Swapping side chains in a minibinder against GreA

GreA is a bacterial transcription elongation factor that helps backtracked RNA polymerase resume its work. The site considered here combines a strand and its adjoining loop with the start of a helix and a second loop nearby.

Target sequence: MQEQILLTVSGHEKIKKELQDLKNRRLKISQRIKTAREFGDLSENSEYEDAKNEQSFVEGRILELEEMLRRAKVLTKNGTDKVELGSTVILKIDGQSPEYTIVGASESDPGTGKISVDSPLGHSLMGCAKGEEVEILTPNGKMACEVVAIK

Starting minibinder sequence: QRYTAEDIRESPRFRRGVEAAIEELGLSEEEAATRFFIDWFLGKPFPSPRLREAHREFSREYLRALRQ

A model of the two together, with the target as the first chain:
Amino acid sequence: MQEQILLTVSGHEKIKKELQDLKNRRLKISQRIKTAREFGDLSENSEYEDAKNEQSFVEGRILELEEMLRRAKVLTKNGTDKVELGSTVILKIDGQSPEYTIVGASESDPGTGKISVDSPLGHSLMGCAKGEEVEILTPNGKMACEVVAIK
Amino acid sequence: QRYTAEDIRESPRFRRGVEAAIEELGLSEEEAATRFFIDWFLGKPFPSPRLREAHREFSREYLRALRQ
């Protein structure tokens, strides 16, 4: 049994769109290569080699995304009473109020506020209600984290 | 037997991540410890196989300890 990849609806749609764009690129690259061979347009080896390198990258990325889609399980947010995959939470931690969206591991981008459900922080927040406090063990001791709001 | 902050600091798995960060990112020991923990805690992708493996090993230890 293959392991499932958990995705938000938005994440799943994003992968599907990227896959379609890559398939369109694949067709254009194939036509470029075919035209160069048939027309006798051999201006430079580097131009042909660039097209072949792009083809290789595109095919590899297509295989990767198709595998992700085969393994995908899309979960929808059911409400705002508990933290779940897809929730956006406002926290109070260490005197700050960061905002994070809980996403699947493949969608993680902490720099834009998307944290993985598999990360220590994301894992600790799952199932919490508004106003609930969780303790986080750090190398410097325990730190309290309060869920201020769930969107 | 409770898992403590000292257990983290003394964990060979955590220390390997810190050492990798020192060597690969050119950080001081203090900066590397902070950087590795924060990136791990938030789930930020690590740039090298060595850092990713350290992350994986430490995660298994940490999450197992917290469930007990």

The binder had 68 residues, and every higher residue number below belongs to GreA. At the start, several binder side chains gathered around target L137, T138 and P139, while the end of the binder's third helix met P110, P120, L121 and I136. Each trial was built on and compared with the best design so far, called the reference. All structures and outcomes were computed, and none was confirmed by experiment.

Trial 1 made the swap P45I in a binder loop, where the proline grazed target P110. The score was essentially unchanged, and the starting design stayed the reference. Isoleucine lay against target S106 and S108, but these new contacts apparently added little.

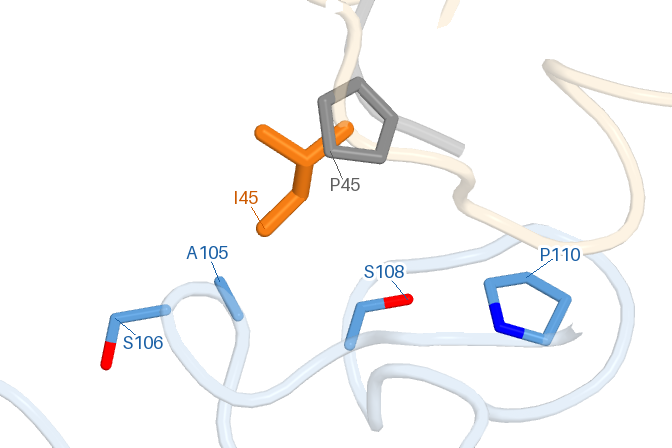
P45I near target S106, S108 and P110, with the old side chain gray, the new one orange and the target's residues blue. The close-ups each come from a single predicted structure, whose polar contacts are dashed; the discussion ignores those that don't recur across predictions.

Trial 2 tested R9S in the first helix. The arginine rested on target P139 and hydrogen-bonded to its backbone. The predicted effect was negative. The variant could not be placed reliably, though serine is probably too short to make either contact.

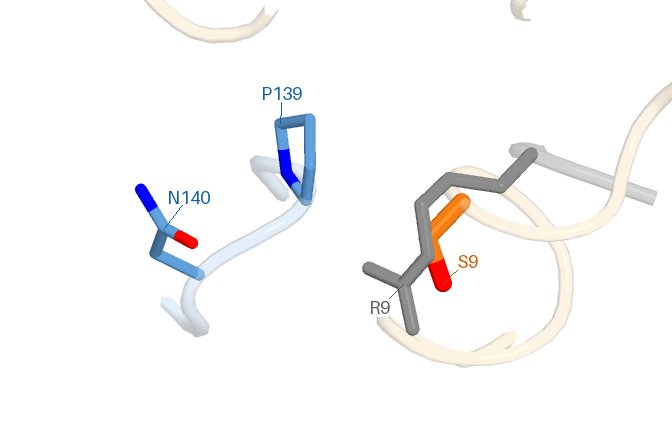
R9S beside target P139 and N140.

Trial 3 combined F14I/F41L. Binder F14 touched target P139, while F41 sat against P120, L121 and I136 and shared a backbone hydrogen bond with L121. The pair scored far below the reference. It gave no dependable binding geometry, and this trial alone could not show which swap was responsible.

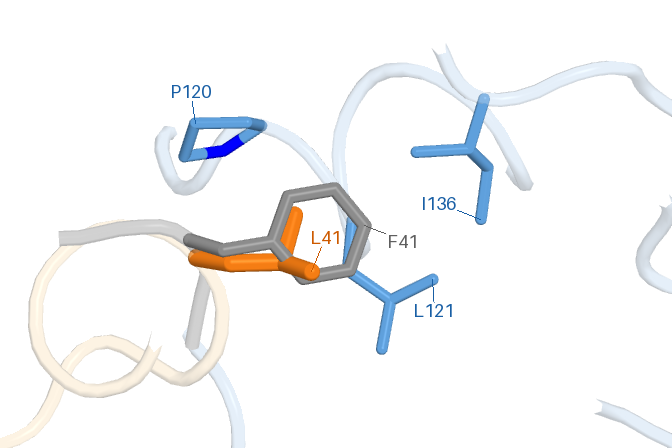
F41L near target P120, L121 and I136, with the variant laid onto the earlier design's pose.

Trial 4 took F41L alone, replacing the same ring against target P120, L121 and I136. This brought a predicted gain, and the variant became the reference. Leucine kept those contacts and the backbone hydrogen bond, so its smaller, branched shape may simply have fitted the hydrophobic patch better. The result also pointed to F14I as the likely cause of the previous loss.

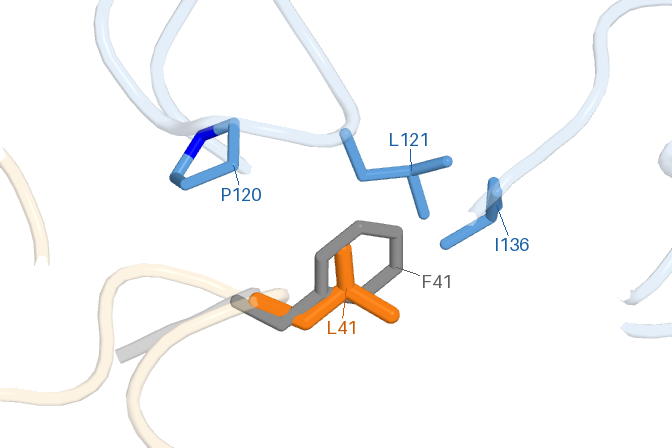
F41L against target P120, L121 and I136.

In trial 5, Y3W/F37T changed a loop tyrosine that lay on target L137 and a third-helix phenylalanine that covered T138 and P139. The predicted loss was large, and the variant's placement was uncertain. Threonine may have left the target loop uncovered, or tryptophan may have been too bulky beside L137.

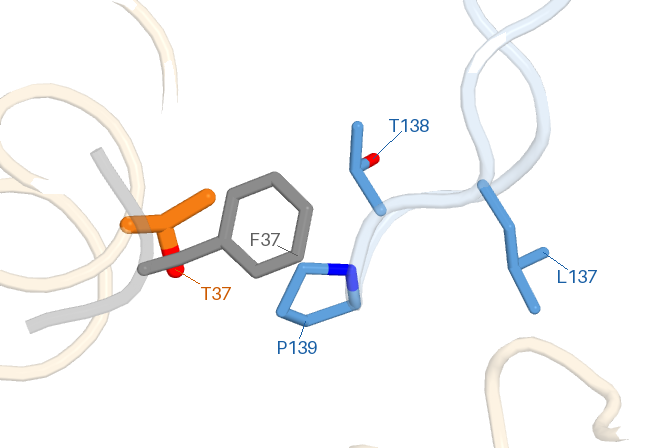
F37T beside target L137, T138 and P139.

Trial 6 paired I8V/Y62A. Binder I8 spanned target L137 through P139, and Y62, in the fourth helix, leaned on L137 and hydrogen-bonded to its backbone. By the score, the variant was far inferior. No reliable complex emerged. Both swaps removed nonpolar surface, and alanine has no side-chain hydrogen bond to offer, so either could have contributed.

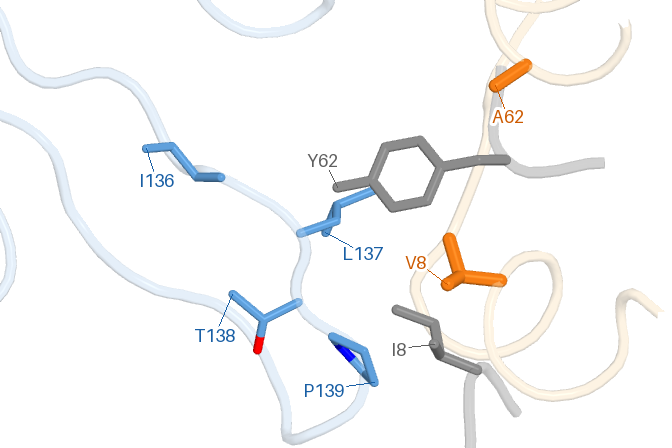
I8V/Y62A around target I136 through P139.

Trial 7 introduced I8A/R9N, replacing the isoleucine along target L137 through P139 and the arginine bonded to the P139 backbone. The predicted effect was strongly negative. The binder's position was left unclear, but shortening two neighbors plausibly cost the first helix much of its reach toward the target loop.

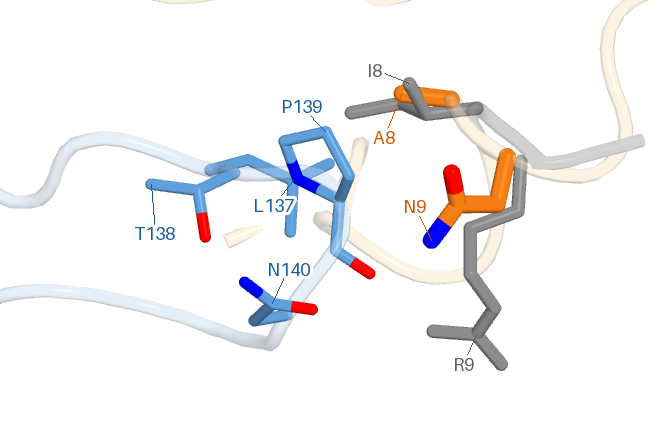
I8A/R9N near target L137 through N140, with the variant laid onto the earlier design's pose.

Trial 8, Y3F, removed only the hydroxyl from the tyrosine resting on target L137. It scored below the reference. The phenylalanine made just a glancing contact with L137, suggesting that the hydroxyl had helped position the ring even without a hydrogen bond to the target.

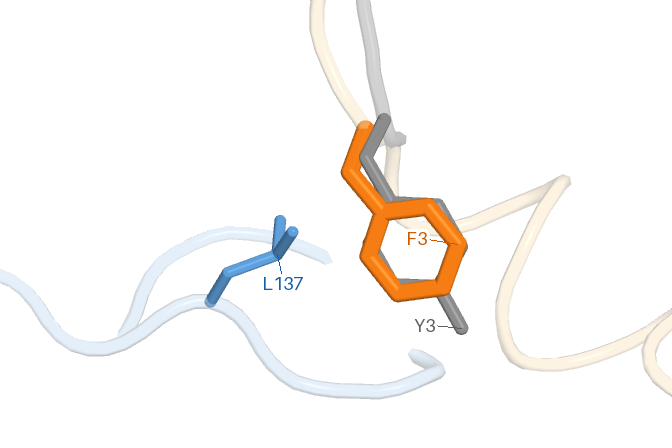
Y3F beside target L137, with the old binder laid onto the new pose.

Trial 9 applied K44Y to a binder loop lysine that touched target P110. The variant scored about level with the reference and was not kept. Tyrosine reached target G111 as well as P110, but as in trial 1, extra contact along this edge seemed to count for little.

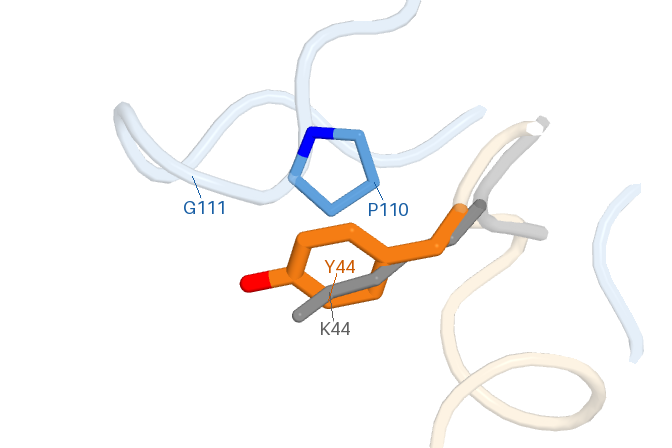
K44Y next to target P110 and G111.

Trial 10 made E23D/A32G in the binder's second and third helices, where neither residue had a lasting contact with GreA. The pair was superior by the score and joined F41L in the reference. The new residues made no lasting contact either, so the contacts do not explain the gain, and neither swap can be credited alone.

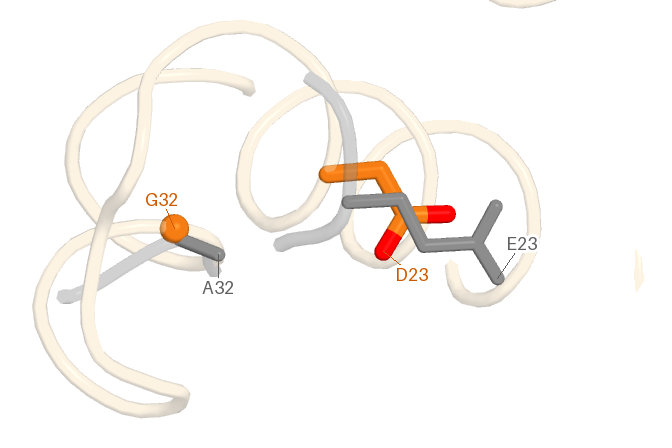
E23D/A32G, with no target residue close enough to be drawn.

Trial 11 used F37W to enlarge the ring lying over target T138 and P139. A large predicted loss followed. Tryptophan retained both contacts and also reached target M143, so no missing contact accounted for the result. The larger ring may have disturbed the close fit around the loop.

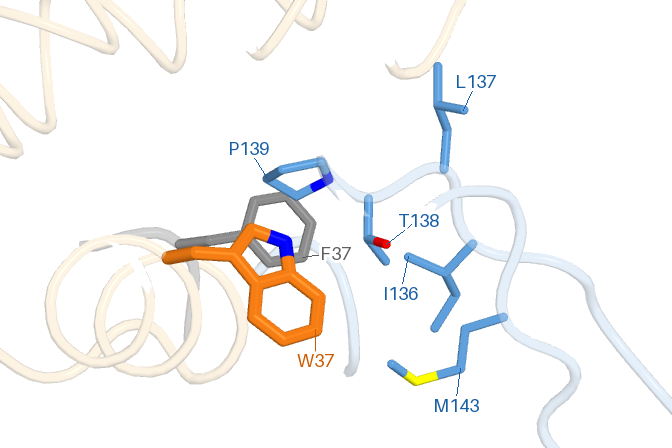
F37W among target T138, P139 and M143.

Trial 12 turned to W40F, at a third-helix tryptophan set against target P120. The predicted effect was neutral, and the reference kept W40. Phenylalanine also sat on P120, which suggests that either aromatic face could cover the proline ring.

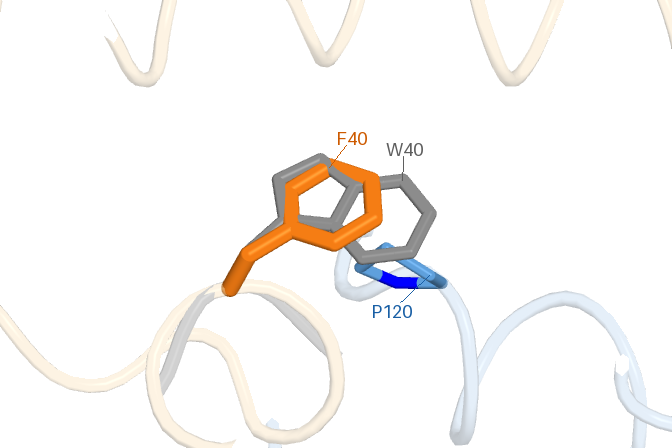
W40F against target P120.

In trial 13, I8V/F37V shrank two binder residues that both touched target T138 and P139, with I8 also meeting L137. The design scored far below the reference and could not be positioned with confidence. Lost packing was a plausible cause, as was valine's modest tendency to form helices. I8V had now appeared in two large losses, but never alone.

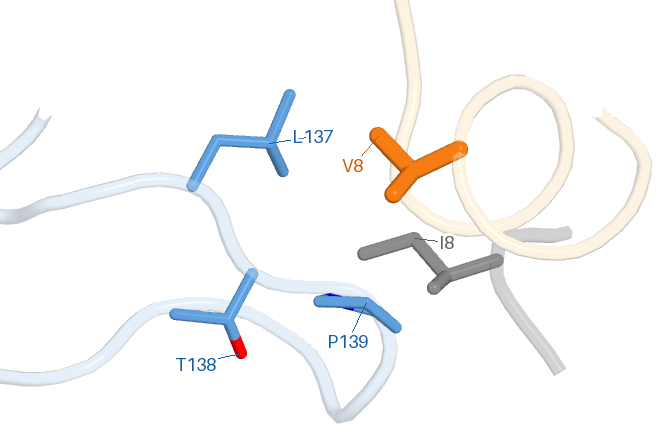
I8V near target L137, T138 and P139.

Trial 14 tried I8F/L41F, replacing the isoleucine on target L137 through P139 and the leucine on P120, L121 and I136. The predicted effect was sharply negative. Both rings kept their predecessors' contacts, yet binder A5 lost target P139, and binder L42 lost a contact it had with target Y100 in the reference. The added bulk may have shifted the binder. Undoing the earlier gain at position 41 probably contributed, leaving the share of I8F unknown.

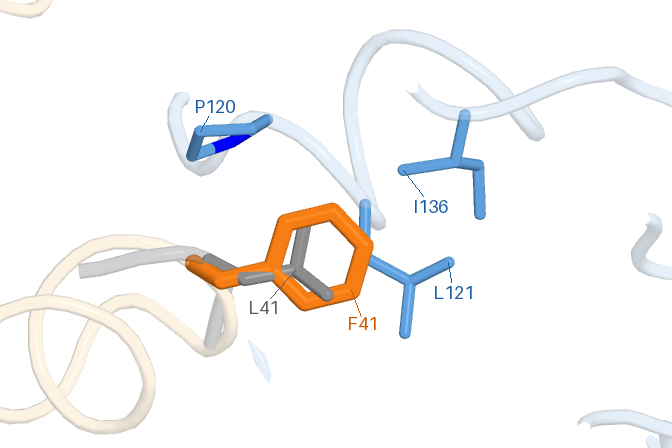
L41F against target P120, L121 and I136.

Trial 15 made A5Y/R9K at two first-helix residues that touched target P139, the arginine also bonding to its backbone. This variant was much inferior by the score, and its predicted placement was unreliable. Tyrosine could have crowded a space suited to alanine, while lysine keeps the charge of arginine but may not have reproduced its hydrogen-bond geometry.

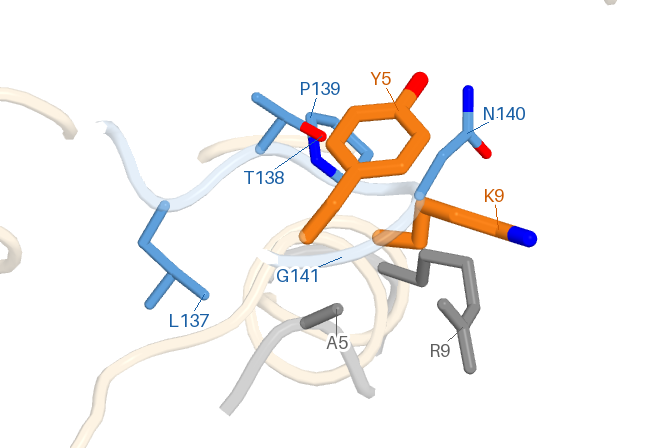
A5Y/R9K near target L137 through G141, with the variant laid onto the earlier design's pose.

Trial 16 examined L42F at the end of the third helix, where leucine contacted target Y100 and P110. The result was a large predicted loss. Phenylalanine kept Y100 but traded P110 for L121, and neighboring binder L41 came away from target P120. The ring seems to have intruded on the patch that L41 occupied.

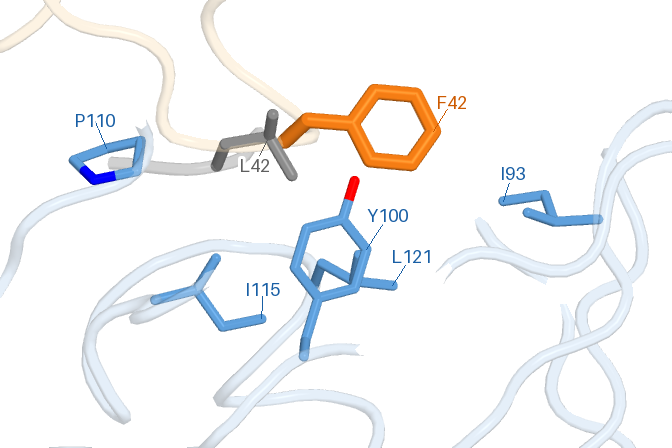
L42F among target Y100, P110 and L121.

Trial 17 combined R2H/K44L. Binder R2 lay near target K142, another positive charge, and K44 only brushed P110 in this reference. The variant scored far below it. Histidine had no consistent target contact, while leucine settled on P110. Easing a repulsion and adding nonpolar contact would ordinarily be expected to help, so the contacts leave this loss unexplained.

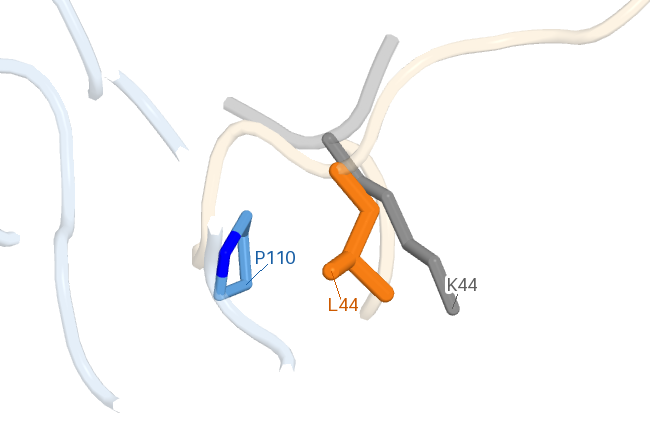
K44L beside target P110.

Trial 18 tested K44E/L63F, changing the lysine that skimmed target P110 and a fourth-helix leucine with no regular target contact. The predicted effect was positive, and both swaps entered the reference. Glutamate lay against P110, and phenylalanine reached target P120. An added aromatic face on that proline is a reasonable explanation, although the swaps were not separated and the charge reversal may also have mattered.

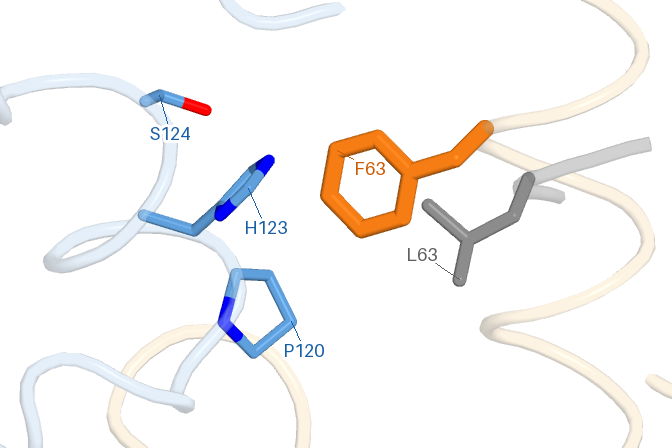
L63F near target P120, H123 and S124.

Trial 19 made F14Y/L42V, where the phenylalanine touched target P139 and the leucine touched P110. It scored below the reference and was set aside. Both contacts survived, so the cause was not evident. The added hydroxyl may have been awkward in nonpolar surroundings, or the shorter valine may have fitted less snugly.

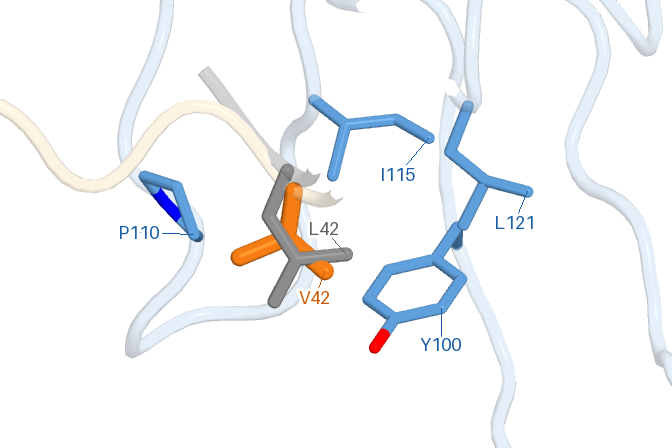
L42V among target Y100, P110, I115 and L121.

The best design overall was the reference from trial 18, carrying E23D/A32G/F41L/K44E/L63F. It scored far above the starting design, and its interface was predicted with confidence. In that model, binder P45 also rested on target P110, and the backbone of binder G43 hydrogen-bonded to target S108.

Final sequence: QRYTAEDIRESPRFRRGVEAAIDELGLSEEEGATRFFIDWLLGEPFPSPRLREAHREFSREYFRALRQ

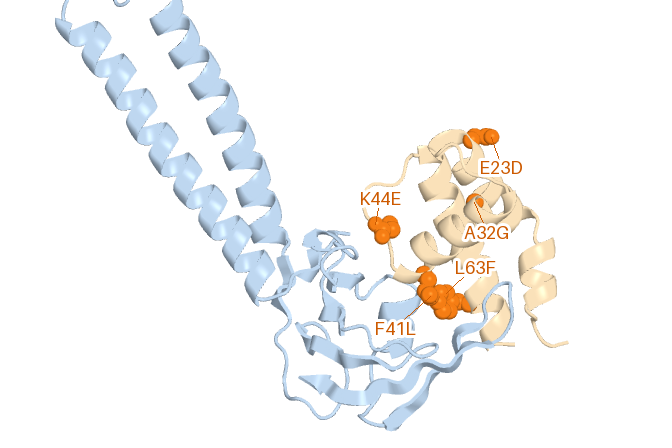
The whole final complex, with the target pale blue, the binder pale orange and side chains that differ from the start as orange spheres.

The predictions favored a binder that closely encloses GreA's L137, T138 and P139. That meant a small A5, a branched hydrophobic I8, aromatic rings at Y3, F14 and F37, and side chains at R9 and Y62 able to hydrogen-bond to the target backbone. Every variant that altered this group lost ground. Single swaps argued against shortening R9 to serine, removing the Y3 hydroxyl or enlarging F37, while the evidence for the other positions came from pairs.

Around target P120, L121 and I136, the predictions preferred leucine to phenylalanine at binder position 41, as they did next door at 42, and accepted either tryptophan or phenylalanine at 40. They also favored E44 together with F63 and, away from the contacts, D23 together with G32. Binder loop positions 44 and 45 tolerated new side chains near target P110, though extra contact alone brought no gain. The main things to avoid were trimming the side chains around target P139 and adding bulk at binder positions 37, 41 and 42.